The target is small ribosomal subunit protein bS6 from Bacillales Family X. Incertae Sedis.

Target sequence: MRRYEVLFILRPDLGEEAVAEHRERLQEIIRAQGGEIEKVEDMGKRRLAYEIKKFREGIYTVIYFRGTPQTVKEVERVLGITEAIIRHLVVKHDDDAA

Starting nanobody, numbered sequentially along the chain: EVQLVESGGGVVQPGGSLRLSCAASGFTFSRYAMYWYRQAAGIERELIAAIEIGGRTYYVDSVKGRFTISRDNSENTMYLQMNSLRAEDTGLYYCARPSRKNLFGVDPASDFGSWGQGTLVTVSS

Folding the sequences together gives this model.
Amino acid sequence: MRRYEVLFILRPDLGEEAVAEHRERLQEIIRAQGGEIEKVEDMGKRRLAYEIKKFREGIYTVIYFRGTPQTVKEVERVLGITEAIIRHLVVKHDDDAA
Amino acid sequence: EVQLVESGGGVVQPGGSLRLSCAASGFTFSRYAMYWYRQAAGIERELIAAIEIGGRTYYVDSVKGRFTISRDNSENTMYLQMNSLRAEDTGLYYCARPSRKNLFGVDPASDFGSWGQGTLVTVSS
Repeated sequence: MRRYEVLFILRPDLGEEAVAEHRERLQEIIRAQGGEIEKVEDMGKRRLAYEIKKFREGIYTVIYFRGTPQTVKEVERVLGITEAIIRHLVVKHDDDAA
Repeated sequence: EVQLVESGGGVVQPGGSLRLSCAASGFTFSRYAMYWYRQAAGIERELIAAIEIGGRTYYVDSVKGRFTISRDNSENTMYLQMNSLRAEDTGLYYCARPSRKNLFGVDPASDFGSWGQGTLVTVSS
């Protein structure tokens, strides 16, 4: 297994409960695909440098996890079809290569 | 320490071209989104173009088709190729990065990002 992080941006008009639900659901998906959660970072609402899907703000979360390429594939699929998520990025960490 | 140093500004006639460079040091350049901003006299600083870690680019409508942002991670340098320059392109051009690696889309002014000193572009006949 390899270390990854996923950064995703939720619509700014979501309430705290909806934000928490989206964060937990993604963690459940990671675990269901054989992944392990290492850390969840709540970055809160941030101003955007440019509009994303007509929004000028977004609610940022970073999840650090261990997984496989299949874990990442499912994470990216779900994030890509979730309307409340306006942008995401998965980054593979190379510092575990030792 | 984080440093961003812009260069390539100058005086050019309308219709002319310039290529700006932003030399970066003190951080892992390839892990940061990078931005170009412009500030004309009496106007607040505005985003011109962005290039994300994965290579996705953004341009404000007024420069689309005329400006091209690019990066060379091996040289720790971002570029802005400016073609078909107009008088309204006159201003101080800044490069910027967000406050942390792997972050994208965040306005560096509101996220305690890092900025260069700027390079002046003057478009005049």

All structures and outcomes here are computed rather than measured, so real binding may differ.

What does Val106Thr, in the binder's CDR3 loop, do to the design?

Result: The mutant scores level with the start, and valine stays. Both residues rest against the target's Arg46 and Tyr60 and make a backbone hydrogen bond to that tyrosine. Threonine has nearly the shape of valine, and its hydroxyl finds no new partner on the target.

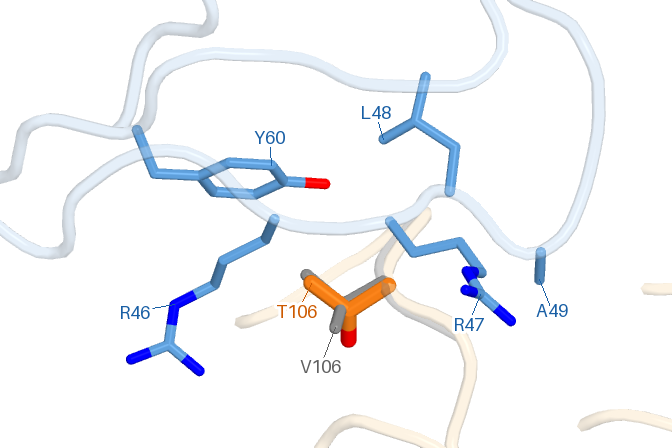
Val106Thr beside target Arg46, Arg47 and Tyr60, with the old side chain gray, the new one orange and target residues blue. The close-ups each come from a single predicted structure, whose polar contacts are dashed; a bond that most other predictions lack is treated as absent in the text.

How does Ser110Asp, further along CDR3, compare?

Result: It scores about the same as the start and is not kept. Serine only grazes the target's Arg47, whereas aspartate forms a salt bridge with it. Other contacts shift too, with binder Asp107 no longer lying against that arginine, so gains and losses may cancel.

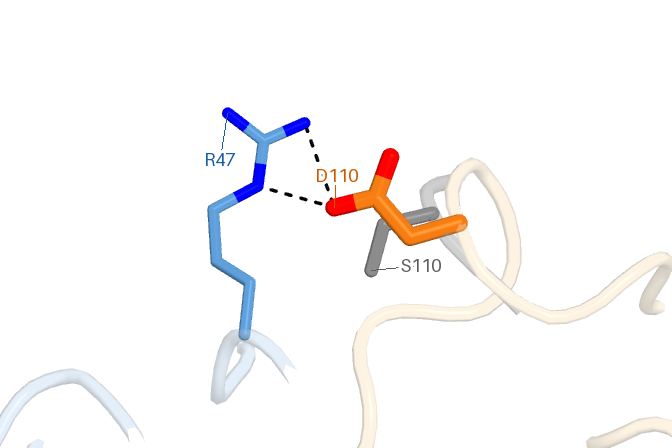
Ser110Asp next to target Arg47.

What comes of adding a methyl group to CDR3 with Gly105Ala?

Result: This mutant scores above the start and becomes the best design so far. Alanine keeps glycine's main-chain hydrogen bond with target Ala49 and adds contact with target Tyr50. A small nonpolar group against an aromatic ring plausibly tightens the fit, and alanine may also steady the loop. Elsewhere, binder Arg31 gains a salt bridge to target Asp94.

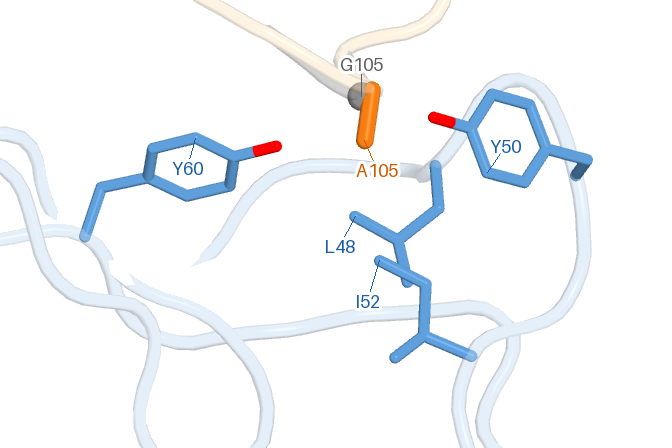
Gly105Ala among target Leu48, Tyr50, Ile52 and Tyr60.

Where does Phe104Leu + Ala105Pro place?

Result: The pair scores below the best design so far and is dropped. Leucine touches the same target residues as phenylalanine (Leu7, Ile9, Arg87, His88 and Leu89), while the backbone hydrogen bond to target Tyr60 passes from binder position 104 to 105. Proline still meets target Tyr50 but, having no amide hydrogen, gives up the bond with Ala49. That loss is a likely cost, although the two mutations cannot be separated.

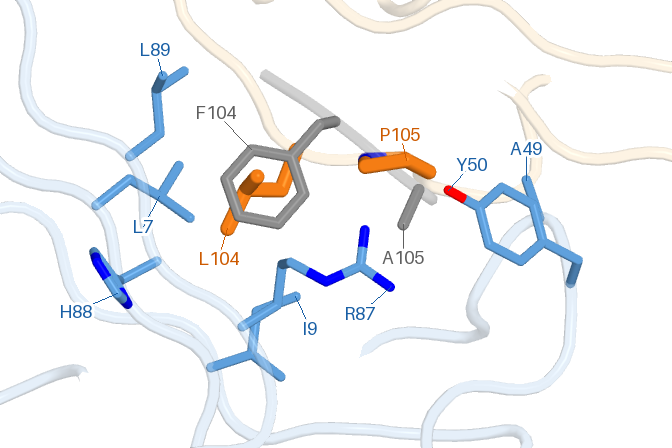
Phe104Leu + Ala105Pro with target Leu7, Ile9, Ala49, Tyr50 and Arg87.

What if CDR3 takes the more polar Leu103Asn?

Result: The mutant scores on a par with the best design so far, so leucine remains. Leucine lies against the target's Leu7, Met43 and Tyr60, while asparagine reaches only Leu7. The extra nonpolar contact seems to contribute little.

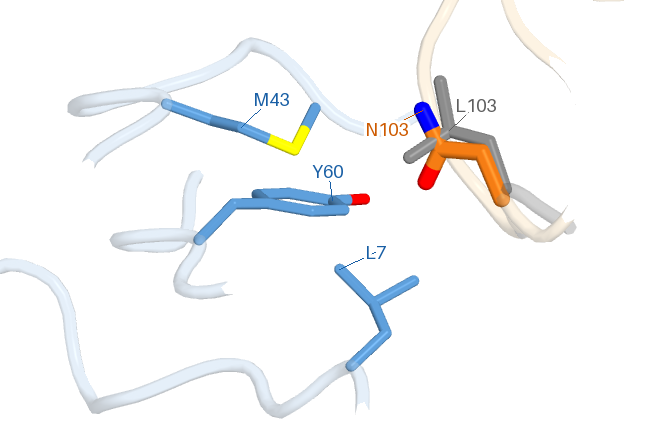
Leu103Asn near target Leu7, Met43 and Tyr60.

How does the design respond to Arg100Ser + Phe104Tyr?

Result: It scores below the best design so far, and neither mutation is kept. The binder's arginine forms a salt bridge with target Glu41, hydrogen-bonds to Tyr64 and lies along Met43, whereas the short serine merely brushes Met43. Tyrosine at 104 retains target Leu7, Arg87 and Leu89 but loses Ile9, His88 and the backbone bond to Tyr60. The salt bridge from binder Asp107 to target Arg47 also goes. Either mutation could be responsible.

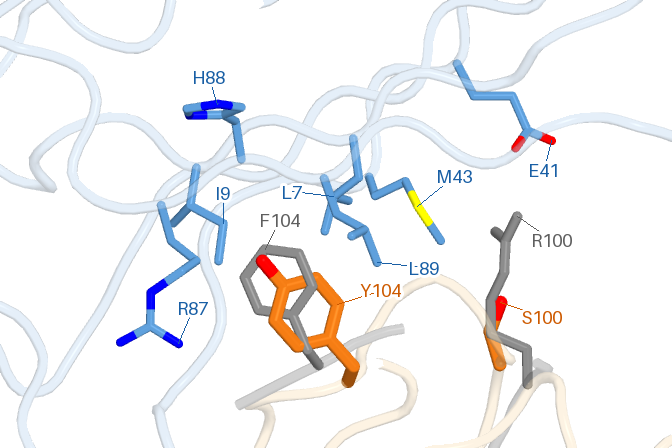
Arg100Ser + Phe104Tyr with target Leu7, Ile9, Glu41, Met43 and Arg87.

What follows from changing two CDR3 charges with Asn102Asp + Asp107Arg?

Result: This mutant scores far below the best design so far and is set aside. Binder Asn102 hydrogen-bonds to target Glu5, while aspartate loses that bond and brings negative charge close to Glu5 and Glu41. Binder Asp107 holds target Arg47 by a salt bridge and a main-chain hydrogen bond, and arginine makes neither, though it touches Arg47, Leu48 and Ala49. Both mutations put like charges together, a plausible cause that cannot be assigned to just one.

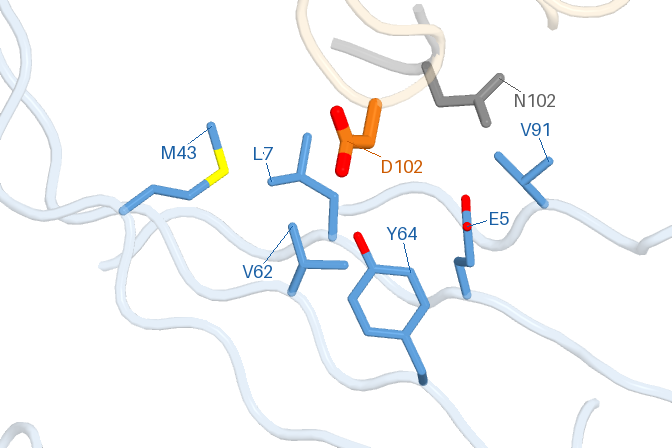
Asn102Asp amid target Glu5, Val62, Tyr64 and Val91.

How does Thr28Ile + Phe112Gly, spanning CDR1 and CDR3, fare?

Result: It scores above the best design so far, and both mutations are carried forward with Ala105. Neither position makes lasting contact with the target before or after. The contacts do not explain the gain or show which mutation matters.

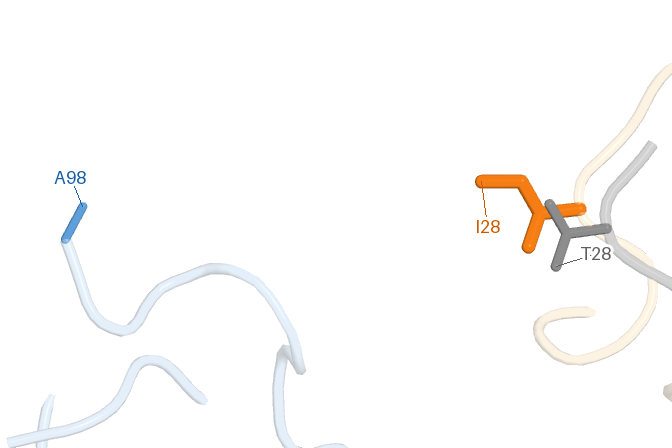
Thr28Ile shown with target Ala98.

What is the effect of Arg56Thr + Leu103Tyr?

Result: The combination scores below the best design so far and is not adopted. In CDR2, Arg56 lies against target Arg87 despite their shared charge, and threonine hardly reaches it. Tyrosine at 103 keeps leucine's contacts with target Met43 and Tyr60, adding Leu7 and a hydrogen bond to Arg46. Less repulsion and an extra bond sound helpful, so the contacts give no clear reason for the drop.

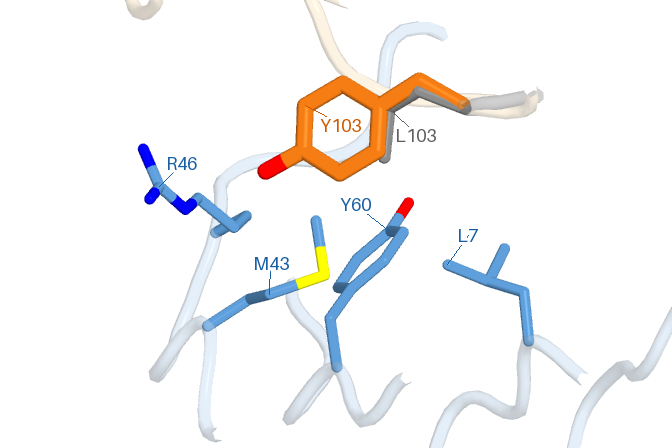
Leu103Tyr beside target Leu7, Met43, Arg46 and Tyr60.

What happens with neighboring aromatic rings, as in Asn102Tyr + Leu103Phe?

Result: The mutant scores about even with the best design so far, which stands. Tyrosine still touches target Glu5 and Val91 but lacks asparagine's hydrogen bond to Glu5. Phenylalanine keeps target Met43 and exchanges Tyr60 for Leu7 and Arg46. There appears to be room for both rings, with no net benefit.

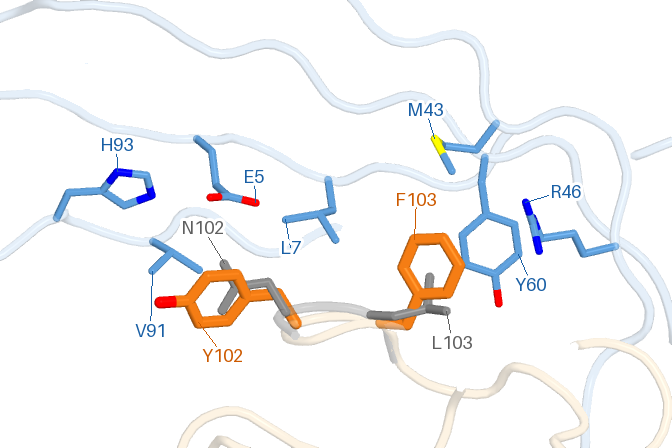
Asn102Tyr + Leu103Phe with target Glu5, Leu7, Met43, Arg46 and Val91.

Where does Arg31Tyr, in CDR1, leave the design?

Result: It scores much like the best design so far, and arginine is retained. Here the arginine only skims target Val91 and Lys92, and tyrosine has no persistent contact, suggesting that little rests on this position.

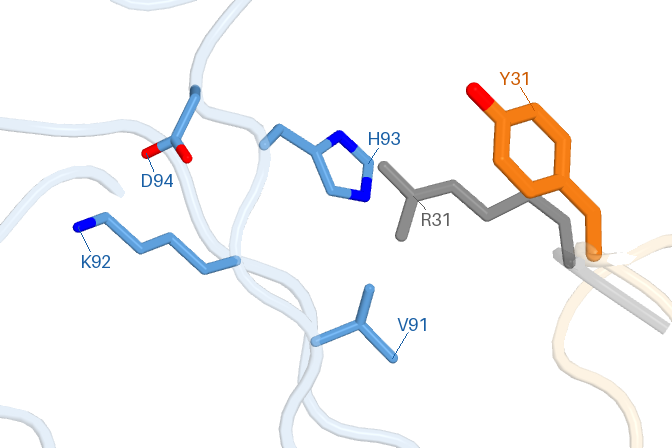
Arg31Tyr near target Val91, Lys92, His93 and Asp94.

How does Asp107Thr, in CDR3, turn out?

Result: It scores far below the best design so far, so aspartate stays. Threonine hydrogen-bonds to the backbone of target Ala49 but gives up the salt bridge, main-chain bond and close packing with target Arg47. Arginine at this position lost the same two bonds, and this single mutation supports the inference that the hold on Arg47 anchors the loop.

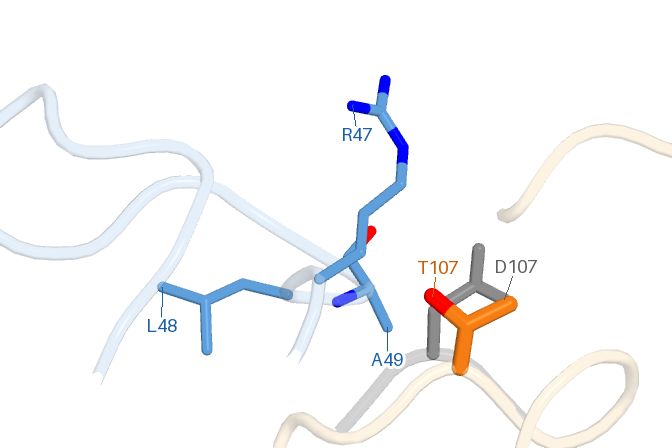
Asp107Thr alongside target Arg47, Leu48 and Ala49.

What does exchanging a ring for a hydroxyl, Phe104Ser, bring?

Result: The mutant scores above the best design so far and takes its place. Serine gives up phenylalanine's packing around target Leu7, Ile9 and Leu89, keeps the backbone bond to Tyr60 and adds a hydrogen bond to Arg87. Binder Glu52 regains a salt bridge with that arginine, and binder Leu103 shifts from target Tyr60 to Leu7. A small polar residue may suit the surroundings of Arg87 well enough to outweigh the lost nonpolar contact.

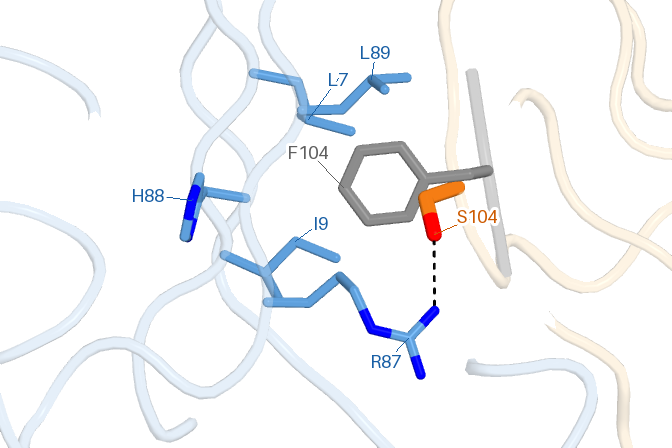
Phe104Ser among target Leu7, Ile9, Arg87, His88 and Leu89.

What does Arg56Thr do by itself?

Result: It scores level with the best design so far and is not carried forward. Threonine loses contact with target Arg87, removing both packing and charge repulsion, which may offset each other. This points to Leu103Tyr, or the combination, as the cost in the earlier pair, although binder position 104 has changed since then.

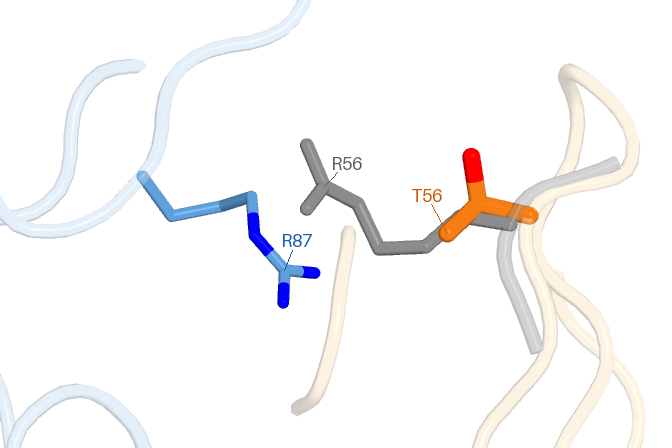
Arg56Thr shown with target Arg87.

How does Glu52Asp + Ser104Arg compare?

Result: This pair scores far below the best design so far and is discarded. In CDR2, Glu52 hydrogen-bonds to target Tyr50 and pairs with Arg87, while aspartate, one carbon shorter, reaches neither. Arginine at 104 keeps the backbone bond to target Tyr60 but trades serine's bond to Arg87 for one to the His88 backbone. The acid's lost reach probably matters, though its share is not isolated.

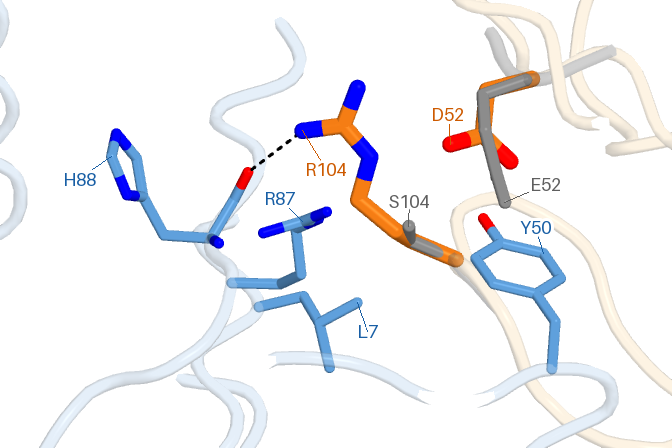
Glu52Asp + Ser104Arg with target Leu7, Tyr50, Arg87 and His88.

And what of Tyr58Phe + Ser104Arg?

Result: The mutant scores below the best design so far, and neither mutation is taken up. Either ring at binder position 58 rests on target Tyr50. Arginine again loses serine's bond to target Arg87 and bonds to the His88 backbone, this time lying against Leu7, Leu89 and the like-charged Arg87. Binder Glu52 and Arg56 both lose their hold on Arg87. Since both Ser104Arg mutants disturb this region, the arginine is a likely cost, though it is never tried alone.

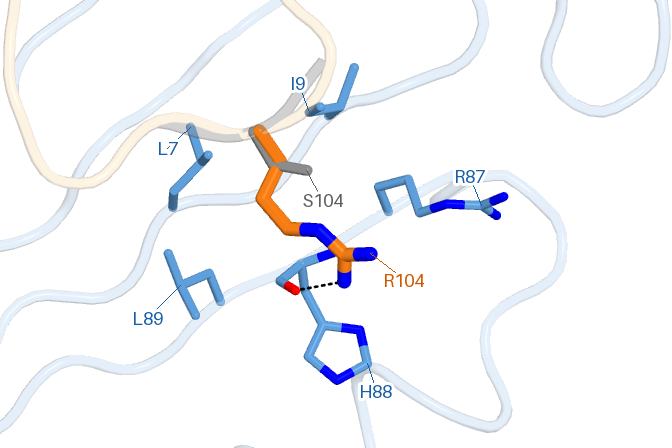
Ser104Arg beside target Leu7, Ile9, Arg87, His88 and Leu89.

The best design overall carries Thr28Ile + Phe104Ser + Gly105Ala + Phe112Gly. It scores far above the start, and its interface is predicted with confidence.

Final sequence: EVQLVESGGGVVQPGGSLRLSCAASGFIFSRYAMYWYRQAAGIERELIAAIEIGGRTYYVDSVKGRFTISRDNSENTMYLQMNSLRAEDTGLYYCARPSRKNLSAVDPASDGGSWGQGTLVTVSS

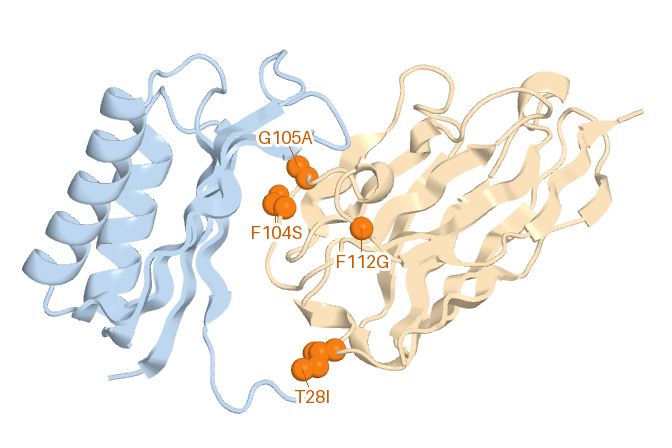
The whole final complex, with the target pale blue, the binder pale orange and side chains that differ from the start as orange spheres.

Against this target, the predictions favor a CDR3 whose backbone hydrogen-bonds to the target's Arg47, Ala49 and Tyr60. Binder Asp107 has the strongest support: in the final model it keeps its main-chain bond and packing with Arg47, although the salt bridge is not seen there. Small side chains are preferred nearby, with alanine at 105 against target Tyr50 and serine at 104 bonding to target Arg87.

The predictions also favor complementary charges with enough reach, pairing binder Glu52 with target Arg87 and binder Arg100 with target Glu41, though this evidence comes from double mutants. Binder Asp111 pairs with target Arg46 but is untested. Binder positions 31, 56, 103, 106 and 110 each tolerate the single mutation tried, while the benefit of Ile28 with Gly112 remains unexplained.

The changes to avoid in the binder are replacing Asp107 and, less certainly, shortening Glu52 or Arg100, or placing proline at 105, tyrosine at 103, an acid at 102 or a bulky or positive residue at 104. For predicted binding, well-placed hydrogen bonds and compatible charges appear to matter more than simply touching more of the target.